The binder covers a largely helical face of a tetratricopeptide repeat protein from a Candidatus Melainabacteria bacterium. Leucines, alanines, a valine and a methionine make a hydrophobic patch there, bordered by arginines and histidines. All structures and binding outcomes described here are computed predictions, and none has been measured experimentally.

Target sequence: MTGSVEPTIEERLQRALATLMEMVGDDHPHTALAQMRLGDYYYERAHYSKCHPYYVSVLEKHQKLYGMDTIETAMATHKLALLYHVLEKYDLAEPLYNEALRVLRKERGDYHADVLGVLKDFATMLQMTNRDAEAQELLNFAQDHLSGRWKTIPYEA

Starting 66-residue minibinder: DPFAKAFEELKKVKDVDESLEVAAKALEELVKEEGGPDSKEVREKASKFIDDYYDKVEKKFEKKKQ

Backbone model:
């Protein structure tokens, strides 16, 4: 019984995830990649309730696969922080921003695009919550090297 | 051979989402050809394929994690 309608991107990713989970297991890096793509799909469409379980699962898997203090885990931490941020759950977002920043600064250096992306997102949240002095402190840190060296700010769009 | 087909299709995919779909379809074809997913041989073939396929996906999309 096949429908005449072509499957959506959501349906194709869900099918891919289900097949990977069955055939290679829940903890395989390729299964985690599929979960991350579904989370991103929902995030990009502002379906945040559907996004949340995928981002939580990806973070947990990255912690098991790569350890707590790795770039892979920090990037997943940043995604979850941003999700809580857009949900206005700032008390949940802030510790995740701090954790992602701690690891990425250590692993990438203070001026890497990944670090600057976390700083921008975290500063935006602080501004939205009347913590402008703290936001400015983060932005001053980034500004000292962006304005003096290059004209590009990655990840602004 | 569904796996050989998958590696050829990978050369043409535009993004990670398409690469995931290609991998899943290859696994589904293996399962259909073997009469189900439950044999140890089928699961070992699937695991070997996915490990090799995932390595190529990483190289194709330059997603280095270090």
């Amino acid at each position: 019984m096949t429908g005449s309608v072509e499957p959506t991107i959501e349906e194709r990713l869900q099918r891919a995830l289900a097949t990977l989970m069955e055939m290679v297991g829940d903890d395989h890096p390729h299964t985690a990649l599929a979960q991350m793509r579904l989370g991103d799909y929902y995030y990009e469409r502002a379906h945040y309730s559907k996004c949340h379980p995928y981002y939580v699962s990806v973070l947990e898997k990255h912690q098991k696969l790569y350890g707590m203090d790795t770039i892979e885990t920090a990037m997943a931490t940043h995604k979850l922080a941003l999700l809580y941020h857009v949900l206005e759950k700032y008390d949940l977002a802030e510790p995740l921003y701090n954790e992602a920043l701690r690891v990425l600064r250590k692993e990438r250096g203070d001026y890497h695009a990944d670090v600057l992306g976390v700083l921008k997102d975290f500063a935006t949240m602080l501004q939205m919550t009347n913590r402008d002095a703290e936001a400015q402190e983060l932005l001053n840190f980034a500004q000292d090297h962006l304005s003096g060296r290059w004209k590009t700010i990655p990840y602004e769009a | 051979d569904p796996f050989a087909k998958a590696f050829e299709e990978l050369k043409k995919v535009k993004d990670v989402d398409e690469s995931l779909e290609v991998a899943a379809k290859a696994l589904e074809e293996l399962v259909k050809e073997e009469g189900g997913p439950d044999s140890k041989e089928v699961r070992e073939k699937a695991s070997k394929f996915i490990d090799d396929y995932y390595d190529k996906v990483e190289k194709k999309f330059e997603k280095k994690k270090q």

The binder's second helix lies across the target's Ala16, Thr19 and Leu33, offering acidic side chains to target Arg12, Arg15 and Arg37. Its third helix covers target Val24 and His30, and both helices meet target Met23. Each variant is made from the incumbent, the best design so far, which at first is the starting design.

## Variant 1: L27R and E28D

In the binder's second helix, Leu27 rests against target Thr19 and Met23, while Glu28 forms a salt bridge with target Arg15 and a hydrogen bond to Thr19. Given L27R and E28D, the variant is expected to fall far short of the incumbent in binding. No reliable pose emerges. A charge beside the methionine or the shorter reach of aspartate could each be responsible.

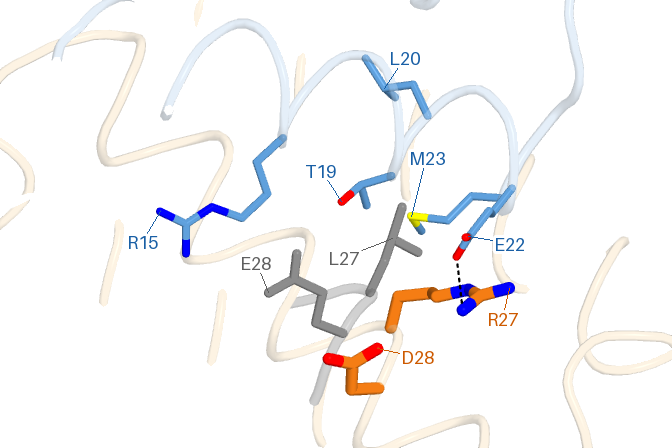
L27R and E28D near target Arg15, Thr19 and Met23, with old side chains gray, new ones orange and target residues blue. In every panel, a dashed line is a polar contact in that particular model; the description keeps to bonds found in a majority of the models.

## Variant 2: L27I

Here binder Leu27, on target Thr19 and Met23, changes alone to its isomer. Relative to the incumbent, L27I weakens the predicted association. Isoleucine touches the same partners, so the contacts do not explain the loss, though branching next to the backbone may suit this helical site less well.

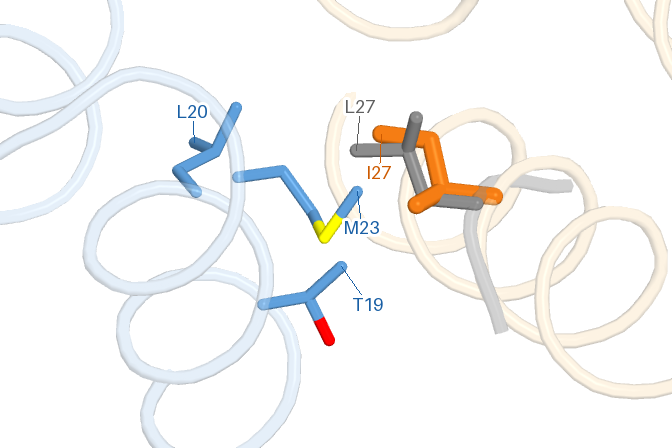
L27I beside target Thr19, Leu20 and Met23.

## Variant 3: D17W and Y54I

Binder Asp17, in the second helix, touches target Leu13 and pairs with Arg37. Binder Tyr54, in the third, lies against target Pro29, His30 and Leu33. Once D17W and Y54I are made, the binder is predicted to grip far more loosely than the incumbent. It cannot be placed with confidence. Losing a salt bridge and an aromatic ring together leaves the blame unassigned.

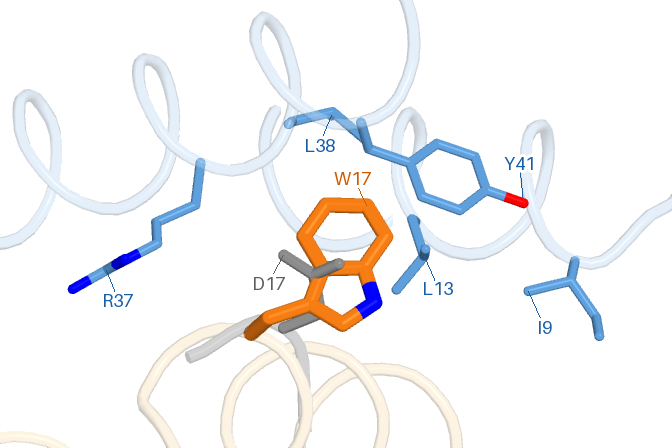
D17W among target Ile9, Leu13, Arg37 and Tyr41.

## Variant 4: E28K

This mutation reverses the charge of binder Glu28, the partner of target Arg15 and Thr19. In the E28K variant, the modelled interaction is weaker than the incumbent's. Lysine touches Thr19 but makes neither the salt bridge nor the hydrogen bond. Elsewhere, binder Ile50 gains target His28 and binder Pro37 leaves target Met23. The likeliest cost is a positive charge facing Arg15.

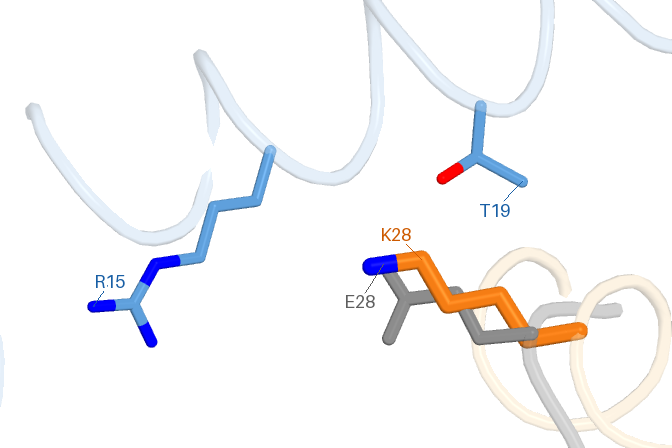
E28K next to target Arg15 and Thr19.

## Variant 5: Y53I and Y54W

Both of these third-helix tyrosines contact target His30, and binder Tyr54 also reaches target Pro29 and Leu33. With Y53I and Y54W, binding is expected to fall well below the incumbent's. The complex has no dependable geometry. Tryptophan may be too bulky here, or His30 may need the ring at binder position 53.

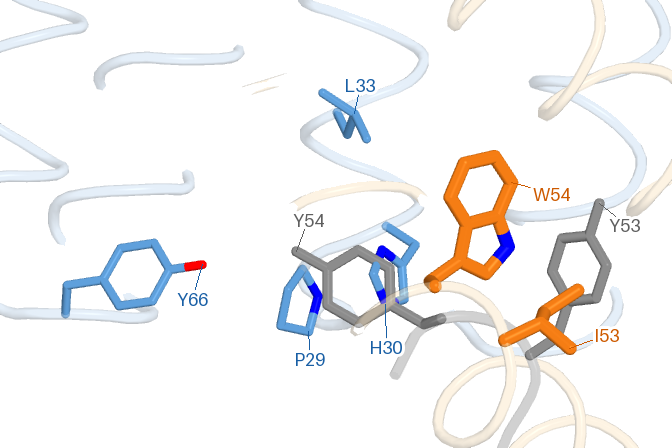
Y53I and Y54W by target Pro29, His30 and Leu33.

## Variant 6: D17L

Binder Asp17, between target Leu13 and Arg37, becomes a nonpolar residue of similar shape. Compared with the incumbent, D17L greatly weakens the computed association. No convincing pose remains. Since this mutation stands alone, it suggests that pairing with Arg37 matters more than any extra hydrophobic contact with Leu13.

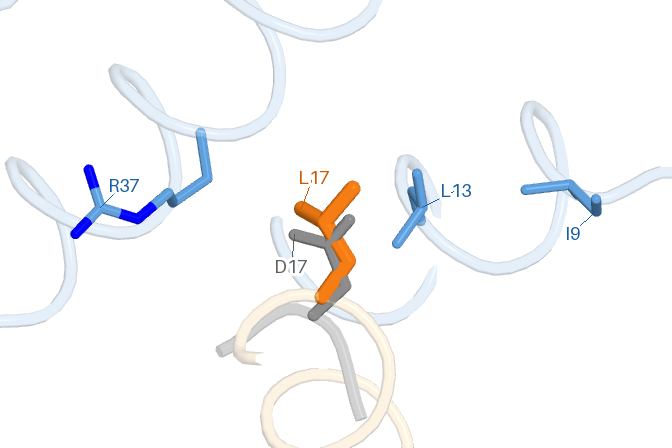
D17L with target Ile9, Leu13 and Arg37.

## Variant 7: A24H and Q66R

Binder Ala24, in the second helix, sits against target Ala16 and Thr19, while the binder's terminal Gln66 only grazes target Glu72. With A24H and Q66R in place, the predicted grip is much looser than the incumbent's. The new contacts are uncertain. A histidine ring crowded into a methyl group's space is the more plausible cause, although it is not tested alone.

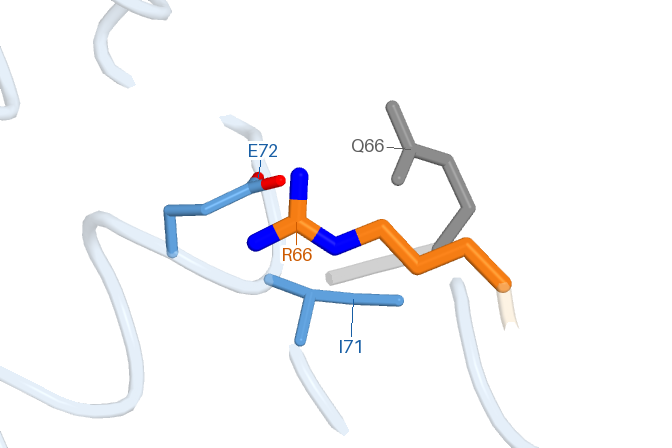
Q66R near target Ile71 and Glu72, with the variant laid onto the earlier design's pose.

## Variant 8: P37H

Binder Pro37 touches target Met23 from the loop between the second and third helices. In the P37H variant, the predicted interaction is roughly preserved, and the incumbent stays. Histidine finds no lasting partner, while binder Tyr53 loses target His30 and binder Tyr54 loses target Pro29. These contacts, like the proline's, appear to contribute little.

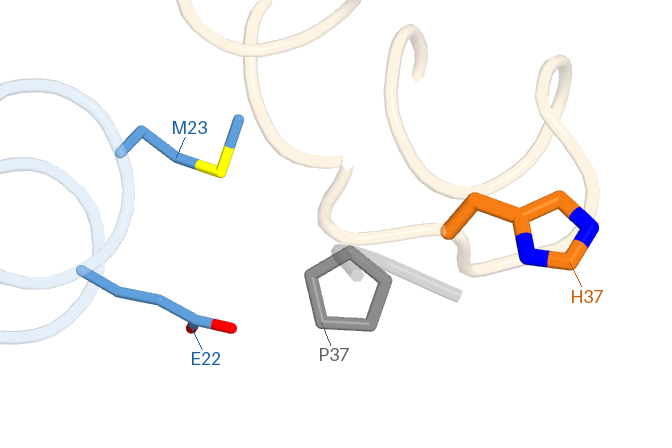
P37H beside target Glu22 and Met23.

## Variant 9: D17F and L27W

Aromatic rings replace binder Asp17, which meets target Leu13 and Arg37, and binder Leu27, which meets target Thr19 and Met23. Given D17F and L27W, the variant is expected to bind far less well than the incumbent. Its placement is unresolved. After D17L, losing the aspartate seems explanation enough, so we learn little about the tryptophan.

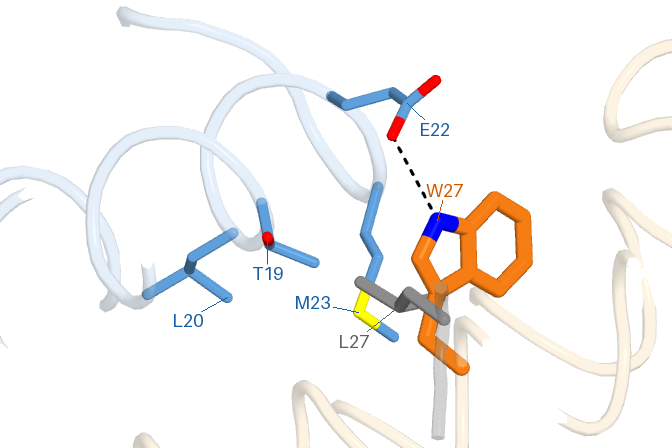
L27W near target Thr19, Glu22 and Met23.

## Variant 10: E21M and A46R

Binder Glu21, in the second helix, forms a salt bridge with target Arg12, and binder Ala46, in the third, abuts target Met23. Relative to the incumbent, E21M and A46R sharply weaken the modelled association. No trustworthy pose results. A long, charged arginine probably fits poorly against Met23, though the lost acid may contribute.

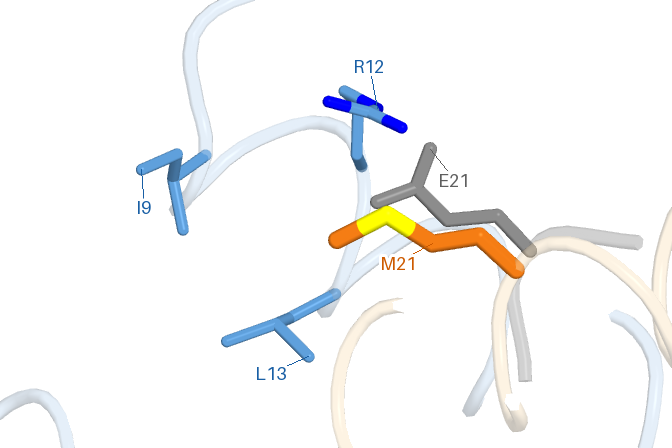
E21M among target Ile9, Arg12 and Leu13.

## Variant 11: E21D and S47L

Binder Glu21 pairs with target Arg12, while binder Ser47, in the third helix, scarcely reaches target Val24. Once E21D and S47L are made, the binder is predicted to grip more tightly, and this variant becomes the incumbent. Asp21 now pairs with target Arg15, Leu47 settles against Val24, and binder Asp17 adds packing against target Arg37. Covering the valine with a nonpolar side chain is an attractive explanation, but the rearranged salt bridge could also help.

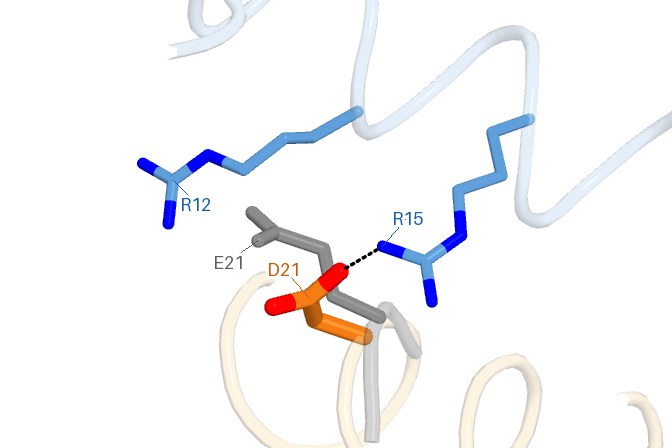
E21D with target Arg12 and Arg15.

## Variant 12: R43K

Binder Arg43, in the third helix, donates a hydrogen bond to the backbone of target Glu22. In the R43K variant, the computed interaction is stronger than the incumbent's, and the mutation is carried forward. Lysine keeps that bond and also leans on target Met23, although binder Glu28 loses its hydrogen bond to target Thr19. Fuller enclosure of the methionine may account for the gain.

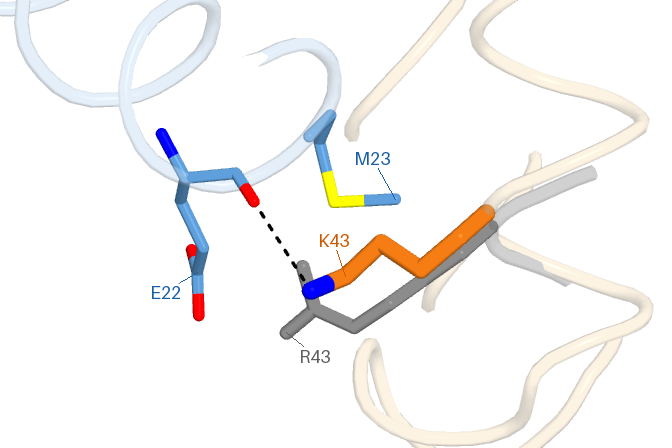
R43K beside target Glu22 and Met23.

## Variant 13: L20A and Y54R

The binder's Leu20, in the second helix, nestles among target His30, Ala34 and Arg37, and its Tyr54 covers target Pro29, His30 and Leu33. Given L20A and Y54R, expected binding drops far below the incumbent's. There is no reliable pose to inspect. Alanine would likely leave a cavity, and arginine would bring charge onto a largely nonpolar surface. Either might suffice.

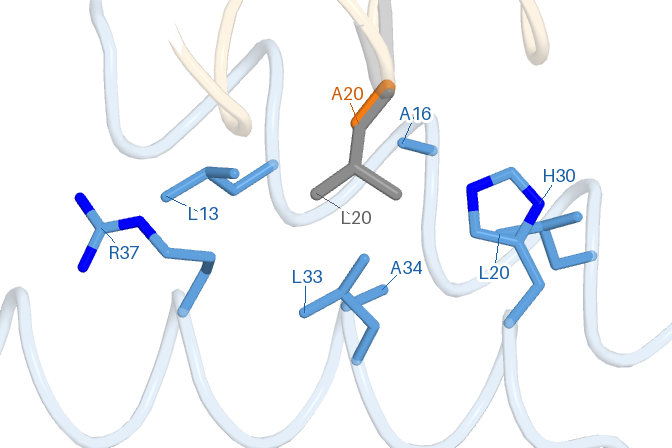
L20A near target His30, Leu33, Ala34 and Arg37, with the variant laid onto the earlier design's pose.

## Variant 14: A23G and Y54H

Binder Ala23, in the second helix, just brushes target His30, which binder Tyr54 contacts along with target Pro29 and Leu33. Relative to the incumbent, A23G and Y54H strengthen the predicted association, and both are kept. His54 retains the tyrosine's partners and adds a hydrogen bond to His30, while Gly23 makes no persistent contact.

Binder Leu20 and Ile50 pick up target Leu33 and His28, respectively. Binder Glu28 regains its bond to target Thr19, and binder Asp21 loses its bridge to target Arg15. The smaller, hydrogen-bonding ring may explain the gain, or glycine may let the helix settle closer.

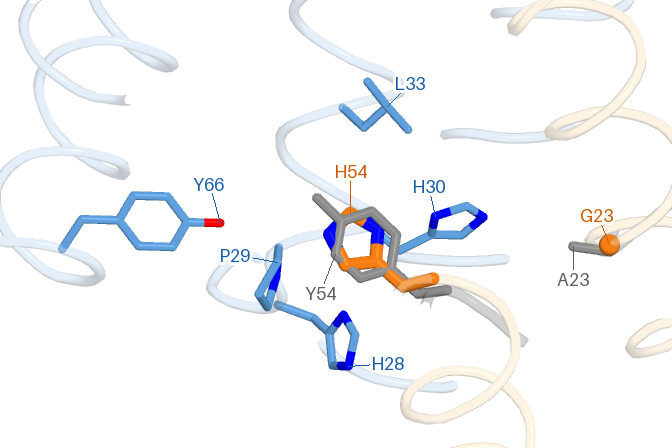
Y54H and A23G by target His28, Pro29, His30 and Leu33.

## Variant 15: I50R and V57M

In the binder's third helix, Ile50 fits among target Leu20, Val24, His28 and His30, whereas Val57 only skims target His30 and Leu33. Once I50R and V57M are made, the modelled grip is far looser than the incumbent's. No clear binding mode survives. Burying arginine at position 50 is the probable cause, though the methionine cannot be cleared.

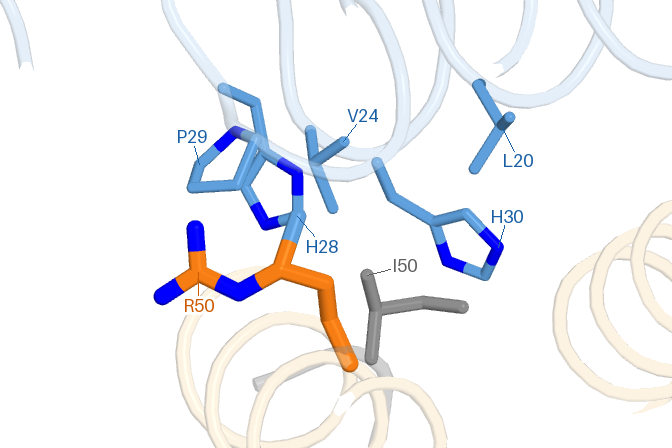
I50R among target Leu20, Val24, His28 and His30.

## Variant 16: D17G and K43L

Binder Asp17 still engages target Leu13 and Arg37, and binder Lys43 bonds to the backbone of target Glu22 while touching Met23. In the D17G and K43L variant, the predicted interaction is much weaker than the incumbent's. Its pose is indeterminate. Both polar links are necessarily lost, and glycine may also destabilize the helix.

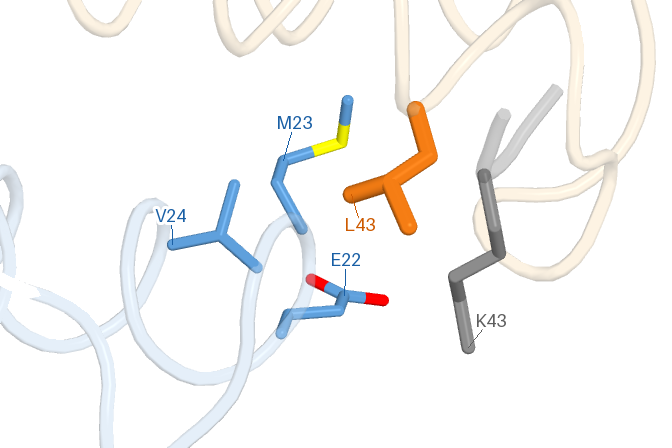
K43L near target Glu22, Met23 and Val24.

## Variant 17: I50T and K65F

Binder Ile50 contacts target Leu20, Val24, His28 and His30, while Lys65, in the binder's tail, has only glancing contact with target His112. Given I50T and K65F, the variant is expected to roughly equal the incumbent in binding, and neither mutation is kept. Thr50 retains all those partners except target Leu20, and Phe65 finds no stable contact. Position 50 apparently tolerates a smaller, uncharged, branched residue.

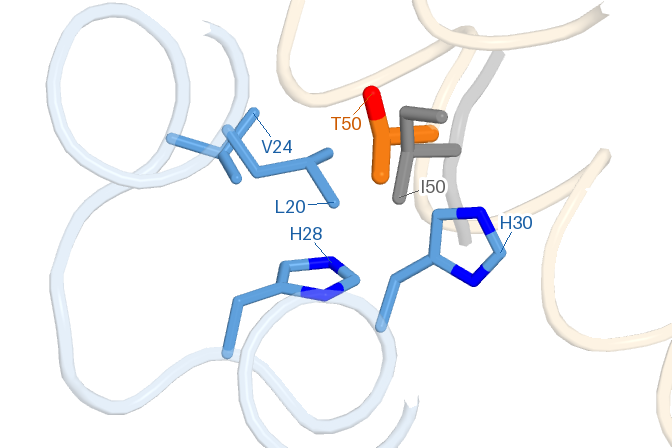
I50T with target Leu20, Val24, His28 and His30.

## Variant 18: L20E and I50V

The binder's Leu20 is surrounded by target His30, Leu33, Ala34 and Arg37, and its Ile50 by target Leu20, Val24, His28 and His30. Against the incumbent, L20E and I50V greatly weaken the computed association. The binder has no credible placement. Because threonine is tolerated at position 50, the similarly shaped valine is the lesser suspect. Burying glutamate probably costs more than nearby Arg37 can repay.

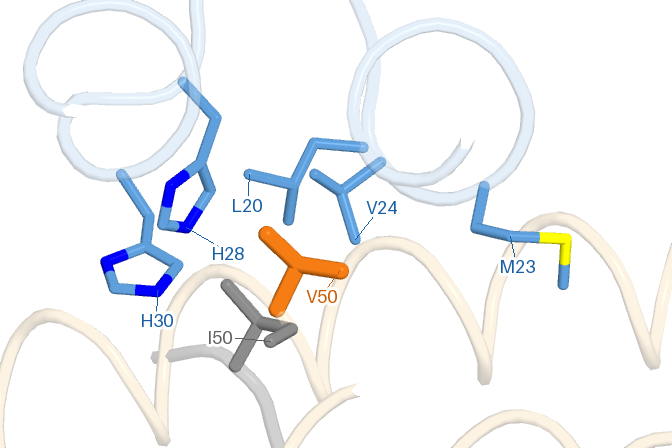
I50V near target Leu20, Val24 and His30, with the variant laid onto the earlier design's pose.

## The resulting design

The best design is variant 14, which carries E21D, A23G, R43K, S47L and Y54H. It is predicted to bind far better than the starting design, with a confidently modelled interface.

Final sequence: DPFAKAFEELKKVKDVDESLDVGAKALEELVKEEGGPDSKEVKEKALKFIDDYHDKVEKKFEKKKQ

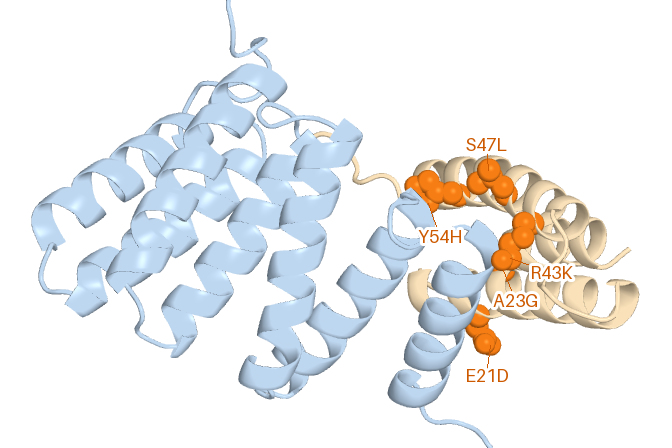
The whole final complex, with the target pale blue, the binder pale orange and side chains that differ from the start as orange spheres.

## What this target wants from a binder

The predictions favor a closely fitted nonpolar center with acids facing the target's arginines. The clearest evidence, from single mutations, supports binder Asp17 against target Arg37, binder Glu28 against target Arg15, and binder Leu27 and Lys43 around target Met23, with the lysine also bonding to the backbone of target Glu22.

Paired mutations suggest, less firmly, keeping binder Leu20 on the target's Leu33 and Ala34, and small side chains at binder positions 24 and 46. They also favor binder Leu47 over target Val24, an uncharged branched residue at binder position 50, and binder His54, accompanied by Gly23, at target His30. Binder positions 37 and 65 look permissive.

The changes to avoid, by these predictions, are removing the acid at binder position 17, reversing the charge at 28 and exchanging leucine for isoleucine at 27. Shrinking binder Leu20, or forcing charge or bulk into positions 20, 24, 27, 46 or 50, is probably costly too.